# Fitting a nanobody to an alanine-rich surface

How does a binder grip a surface that offers so little to hold? This site, on a putative transcriptional regulator from Alphaproteobacteria, consists of helices and loops rich in alanine, whose side chain is just a methyl group. All structures and outcomes here are computed, so each verdict on binding is a prediction from a modelled interface.

Target: MRLIVRLRAHREAAGLTQAALADAVGVSRKTVNTIENGVFVPSTELALRLAAALGARVEDLFALPPD

Starting nanobody: QVQLQESGGGLVQAGGSLTLSCAVSGLISRINTVGWFRQAPGKEREFVAAIKRSDGSTYYTDSVKGRFTISRDNAKNTVFLQMNSLKPEDTAVYYCAAFVRIPLGGSPLFRIRKYWGQGTQVTVSS

Folding the sequences together gives this model.
Amino acid sequence: MRLIVRLRAHREAAGLTQAALADAVGVSRKTVNTIENGVFVPSTELALRLAAALGARVEDLFALPPD
Amino acid sequence: QVQLQESGGGLVQAGGSLTLSCAVSGLISRINTVGWFRQAPGKEREFVAAIKRSDGSTYYTDSVKGRFTISRDNAKNTVFLQMNSLKPEDTAVYYCAAFVRIPLGGSPLFRIRKYWGQGTQVTVSS
Repeated sequence: MRLIVRLRAHREAAGLTQAALADAVGVSRKTVNTIENGVFVPSTELALRLAAALGARVEDLFALPPD
Repeated sequence: QVQLQESGGGLVQAGGSLTLSCAVSGLISRINTVGWFRQAPGKEREFVAAIKRSDGSTYYTDSVKGRFTISRDNAKNTVFLQMNSLKPEDTAVYYCAAFVRIPLGGSPLFRIRKYWGQGTQVTVSS
């Protein structure tokens, strides 16, 4: 997998549980967990909802490695 | 509506220690977490540590676990970052931040509002 995922750091900085963030964006806690662990790549819509909830840009949460 | 003032930065030799302080004022009751971020030259601002206001739970980025400790003094509305075993890689501007949960009437159900201090420079020489 080449996706760099920074979701956990942003969620923890905000003091949110996985369940609370999942609730905010309308997914299961398991979905948030698998995104944070790099097992599941979110849809564009879910990535936008996560960024909106966390007050961040999508590229703050998800990035491609530099060449 | 939240104001943050950092202090305690400076120059320190590798292996040394430093304590940062962050005085928090304004609408403190609305704050979900207070924490520290850092930004090295040419790099993005990165999370370091946070403490949750409600229960005192602490969170650390992996690179500082066992070396940095975040704590608070609720009577003075102050958050501290004790930095031990400092390395040249810890050199950065350190920012105090407060995160507030803003309820929304839809999806998402809330948005995080972030308040930032001015930053304090920490330089670790080898």

Numbering is sequential along each chain and follows no antibody scheme. Every mutation is in the binder and is made on the current lead, initially the starting nanobody.

## Trial 1: S107E

Q: S107, in CDR3, grazes target A24, V25 and R49. What does glutamate do to binding?

A: Predicted binding is about unchanged, so the lead stays. E107 packs against target R49 and forms a salt bridge, which may barely repay the cost of shedding water.

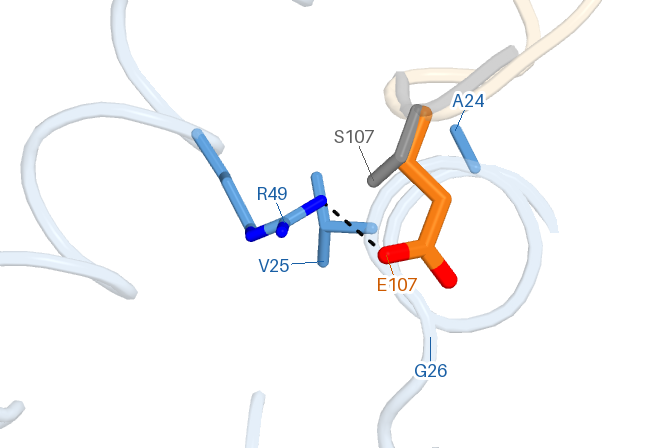
S107E beside target A24, V25, G26 and R49, with the old side chain gray, the new one orange and the target blue. Only one of the repeated predictions is pictured each time, with dashes for its possible hydrogen bonds; a bond that most other predictions lack is treated as absent in the text.

## Trial 2: T33I+P108Q

Q: T33, in CDR1, rests on target A13 and A14 and hydrogen-bonds to the A13 backbone. P108, in CDR3, sits against target A52 and A53. How would the double mutant fare?

A: Likely far worse, and no reliable pose emerges. Isoleucine lacks threonine's hydroxyl and glutamine lacks proline's rigidity; either loss could matter.

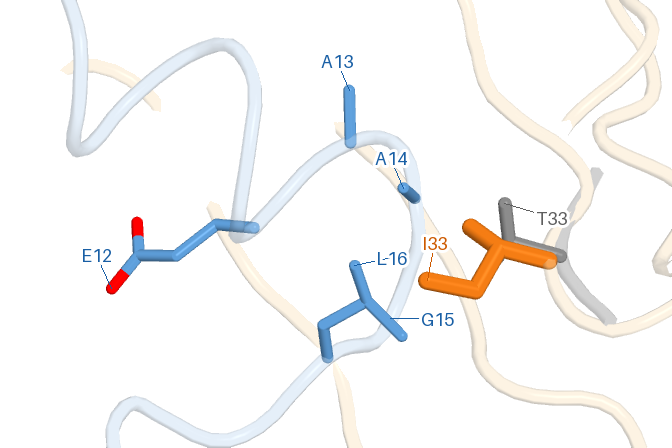
T33I, laid onto the earlier design's pose, near target A13, A14 and G15.

## Trial 3: R111G

Q: R111, in CDR3, skims target A52, A53 and G55. Does glycine hurt?

A: No, it is predicted to be essentially neutral and is not kept. G111 still brushes target A52 and A53, while binder T33 loses its packing on target A13. The arginine apparently contributes little.

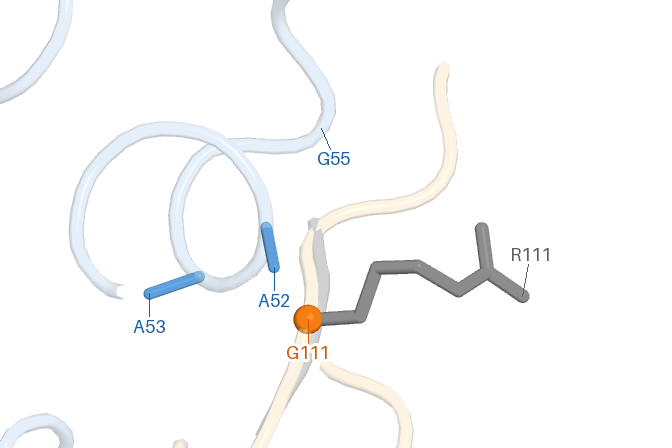
R111G near target A52, A53 and G55.

## Trial 4: R111I

Q: What does isoleucine do in place of that lightly touching arginine?

A: It impairs predicted binding. I111 only grazes target A52 and A53, as glycine does, so the contacts leave the drop unexplained.

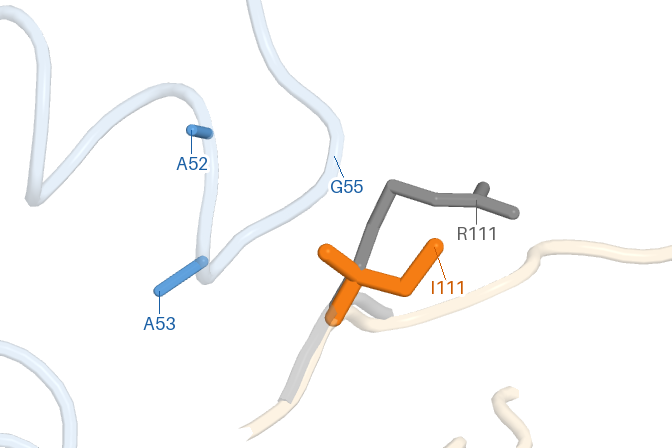
R111I near target A52, A53 and G55.

## Trial 5: S107R

Q: Back at S107, on the fringe of target A24, V25 and R49, how would arginine compare?

A: Likely better, and it becomes the current lead. R107 lies against target V25 and G26. Its long side chain may cover surface that serine misses.

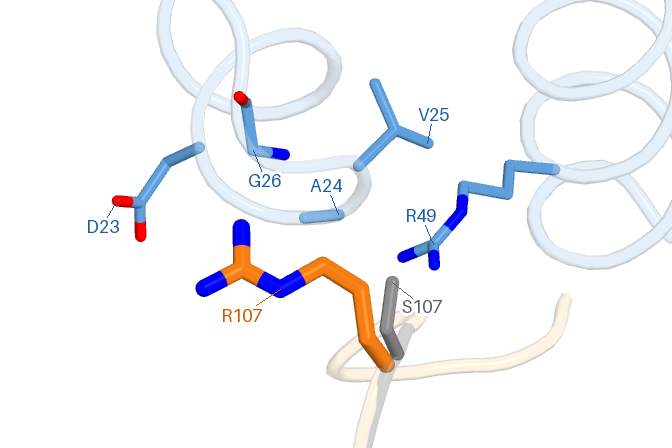
S107R with target D23, A24, V25, G26 and R49.

## Trial 6: Y59W+F110I

Q: Y59, in CDR2, leans on target E12, and F110, in CDR3, covers target L16 and A24. Does this pair cost us binding?

A: Yes, predicted binding suffers badly, with no trustworthy pose. Tryptophan may crowd its neighbours, or isoleucine may fail to replace the flat ring; we cannot tell which.

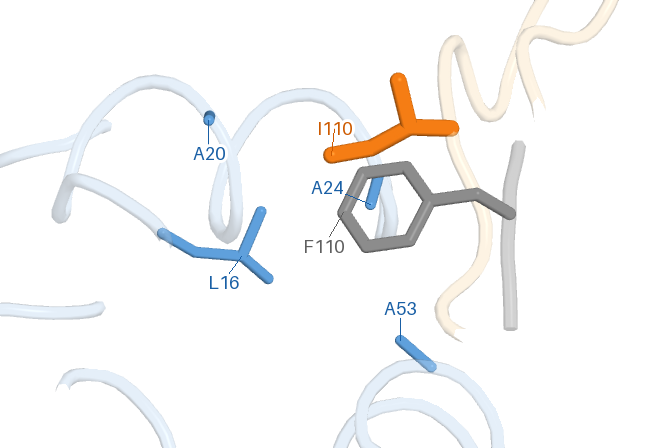
F110I near target L16, A20, A24 and A53.

## Trial 7: I112V

Q: I112, in CDR3, nestles against target A14, L16 and L54 and shares a backbone hydrogen bond with target A53. What does valine do?

A: It weakens modelled binding. V112 keeps the rest but loses target L16, which binder R101 now touches. One carbon shorter, it probably fills the space less well.

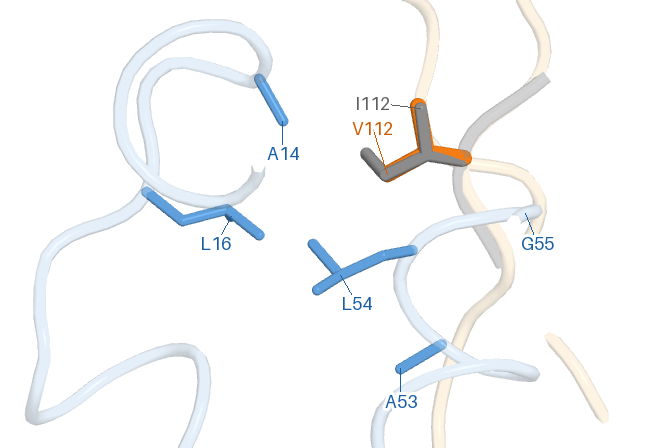
I112V among target A14, L16, A53 and L54.

## Trial 8: F110P

Q: How would the binder fare with proline replacing the ring that covers target L16 and A24?

A: Likely far worse, with no dependable pose. This lone mutation implicates position 110, though proline may both remove packing and distort the loop.

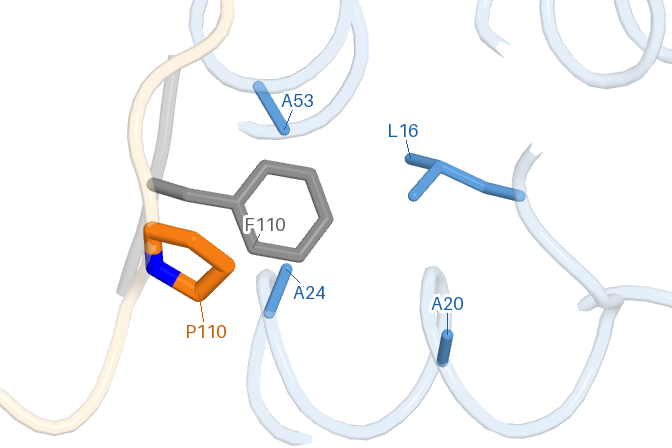
F110P near target L16, A20, A24 and A53.

## Trial 9: I112Y

Q: Does tyrosine hurt where I112 meets target A14, L16, A53 and L54?

A: Yes, predicted binding falls. Y112 keeps those contacts and adds a hydrogen bond to the target A14 backbone. Binder T33 switches its bond from target A13 to A14, and binder Y59 reaches target G15. Perhaps the bulky ring nudges the interface out of its best fit.

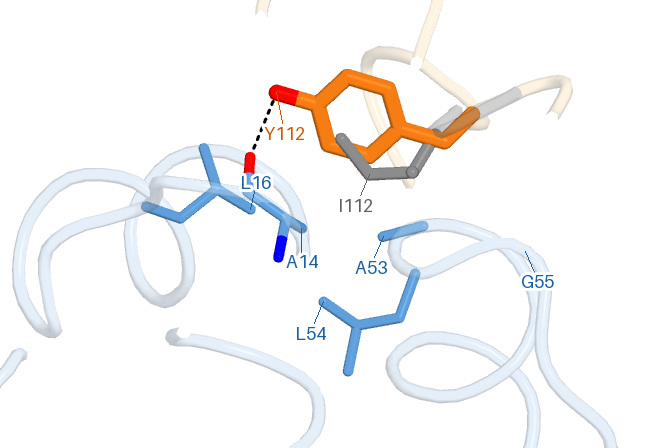
I112Y among target A14, L16, A53 and L54.

## Trial 10: R101K+R113E

Q: In CDR3, R101 grazes target L16 and R113 has no lasting target contact. What does this pair do?

A: It enhances predicted binding, and both mutations join the current lead. K101 still only grazes, E113 stays clear, and binder Y59 gains packing on target G15. The contacts explain little, and neither mutation can claim the credit alone.

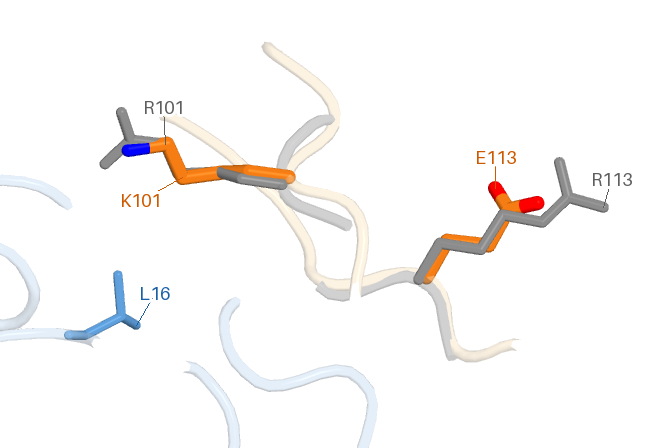
R101K+R113E, with target L16.

## Trial 11: P108F+I112M

Q: P108 rests on target A52 and A53, while I112 packs against target A14 and L54 and bonds to the A53 backbone. How would these larger residues fare?

A: Likely far worse. M112 keeps its contacts and adds target L16, but F108 leaves the alanines for target R49. Binder R107 abandons target V25 and G26, forming a salt bridge with target E45 near the like-charged R49. Binder T33 again shifts its bond to target A14. The loop seems to be reseated, and either mutation could be responsible.

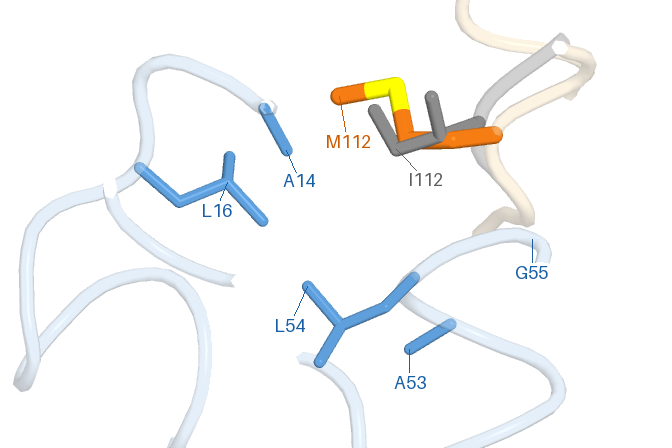
I112M among target A14, L16, A53 and L54.

## Trial 12: R111T

Q: R111 now just brushes target A52 and A53. Does threonine hurt?

A: No, it is predicted to help, and it enters the current lead. T111 hydrogen-bonds to the target A52 backbone. A short side chain with a hydroxyl plausibly suits this spot, since glycine and isoleucine cannot offer that group.

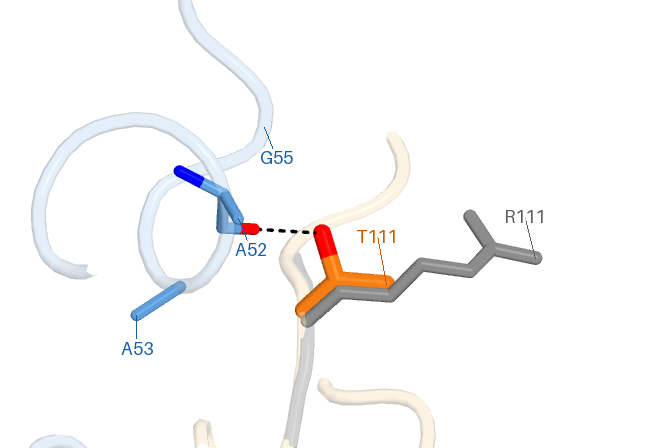
R111T near target A52, A53 and G55.

## Trial 13: F110V+T111V

Q: F110 covers target L16 and A24, and T111 bonds to the target A52 backbone. What do two valines do?

A: They sharply impair predicted binding. Both barely reach the target. Binder K101 gains target L16, but binder F47, A50 and Y59 lose packing on target E12, A13 and G15, respectively. Ring and hydroxyl vanish together, so the blame cannot be divided.

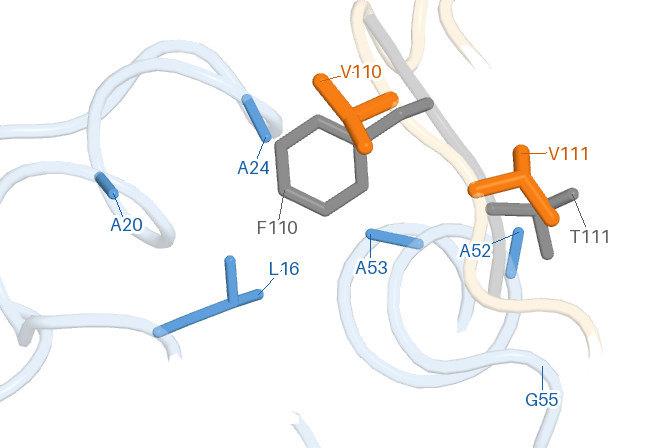
F110V+T111V near target L16, A24, A52 and A53.

## Trial 14: R107P

Q: R107 now lies on target V25 and G26, bonds to the target D23 backbone, and uses its own backbone to bond to target R49. How would proline compare?

A: Likely on par, so arginine stays. P107 merely packs against target R49. Its rigidity may offset the lost contacts, which in any case look dispensable.

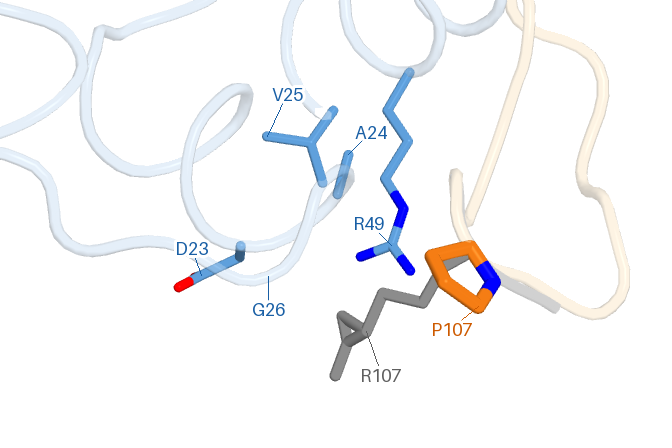
R107P with target D23, V25, G26 and R49.

## Trial 15: T111E

Q: T111 bonds to the target A52 backbone. Does glutamate cost us anything?

A: Yes, predicted binding drops steeply. E111 only skims target A52 and A53. Binder F47 loses target A9, and binder K114 loses its bond to the target L54 backbone. A carboxylate cannot donate a hydrogen bond and is probably repelled by backbone carbonyls.

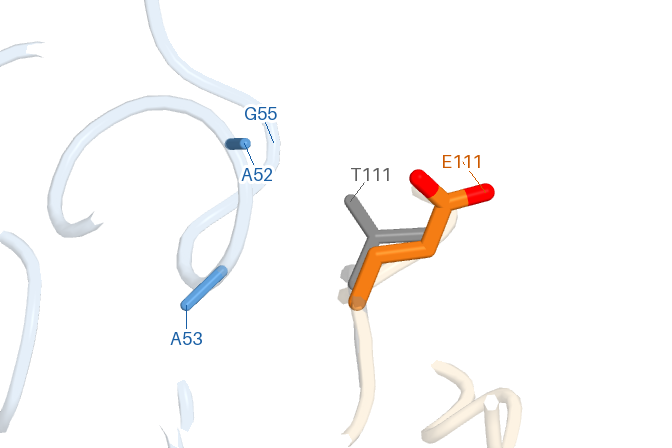
T111E near target A52, A53 and G55.

## Trial 16: R107Y

Q: R107 engages target D23, V25, G26 and R49. What does tyrosine do?

A: It leaves predicted binding about the same and is not adopted. Y107 spreads over target A24, V25, G26 and R49, perhaps making up in packing for the lost hydrogen bonds.

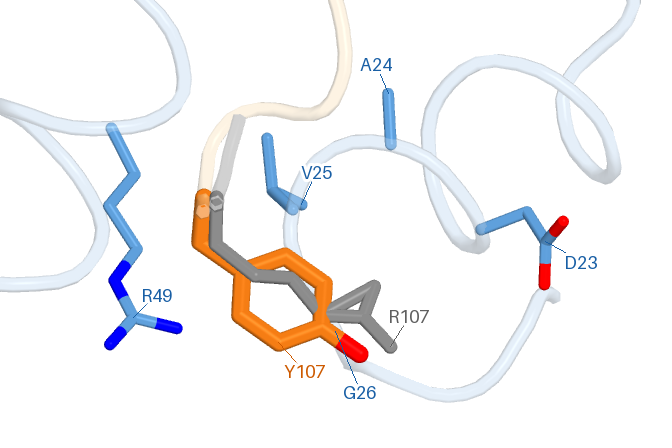
R107Y with target A24, V25, G26 and R49.

## What this target wants

The best design carries R101K+S107R+R111T+R113E. Its modelled interface is confident, and it is predicted to bind far better than the start.

Final nanobody: QVQLQESGGGLVQAGGSLTLSCAVSGLISRINTVGWFRQAPGKEREFVAAIKRSDGSTYYTDSVKGRFTISRDNAKNTVFLQMNSLKPEDTAVYYCAAFVKIPLGGRPLFTIEKYWGQGTQVTVSS

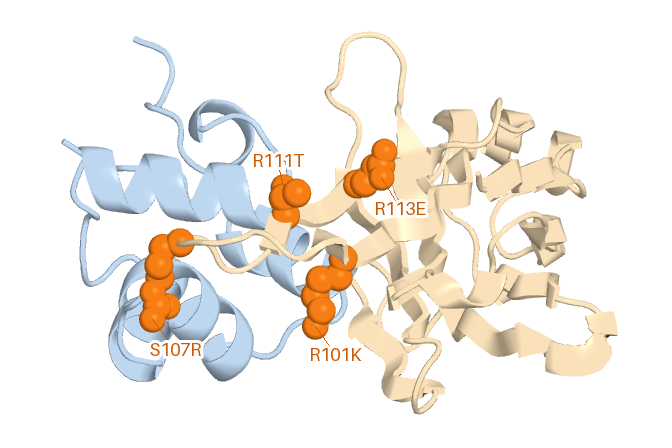
The final complex, target pale blue and binder pale orange, with side chains that differ from the start as orange spheres.

The predictions favor close nonpolar packing combined with hydrogen bonds to the target's backbone. Binder F37, F47, A50 and F99 gather around target A13, while binder N32, T33, K52, L109 and K114 bond to the target's main chain. Of these, only T33 is varied, and never alone.

In CDR3, they favor phenylalanine at 110 over target L16 and A24, a small hydroxyl-bearing threonine at 111 beside target A52, and isoleucine at 112 against target A14 and L54. Position 107 is tolerant: arginine beats serine, and proline or tyrosine later matches it. K101 and E113 are supported only as a pair, and P108 is worth keeping, though its replacements always come with another mutation.

They argue against giving up the ring at 110, isoleucine or glutamate at 111, and valine or tyrosine at 112. An extra salt bridge or hydrogen bond does not by itself ensure better predicted binding.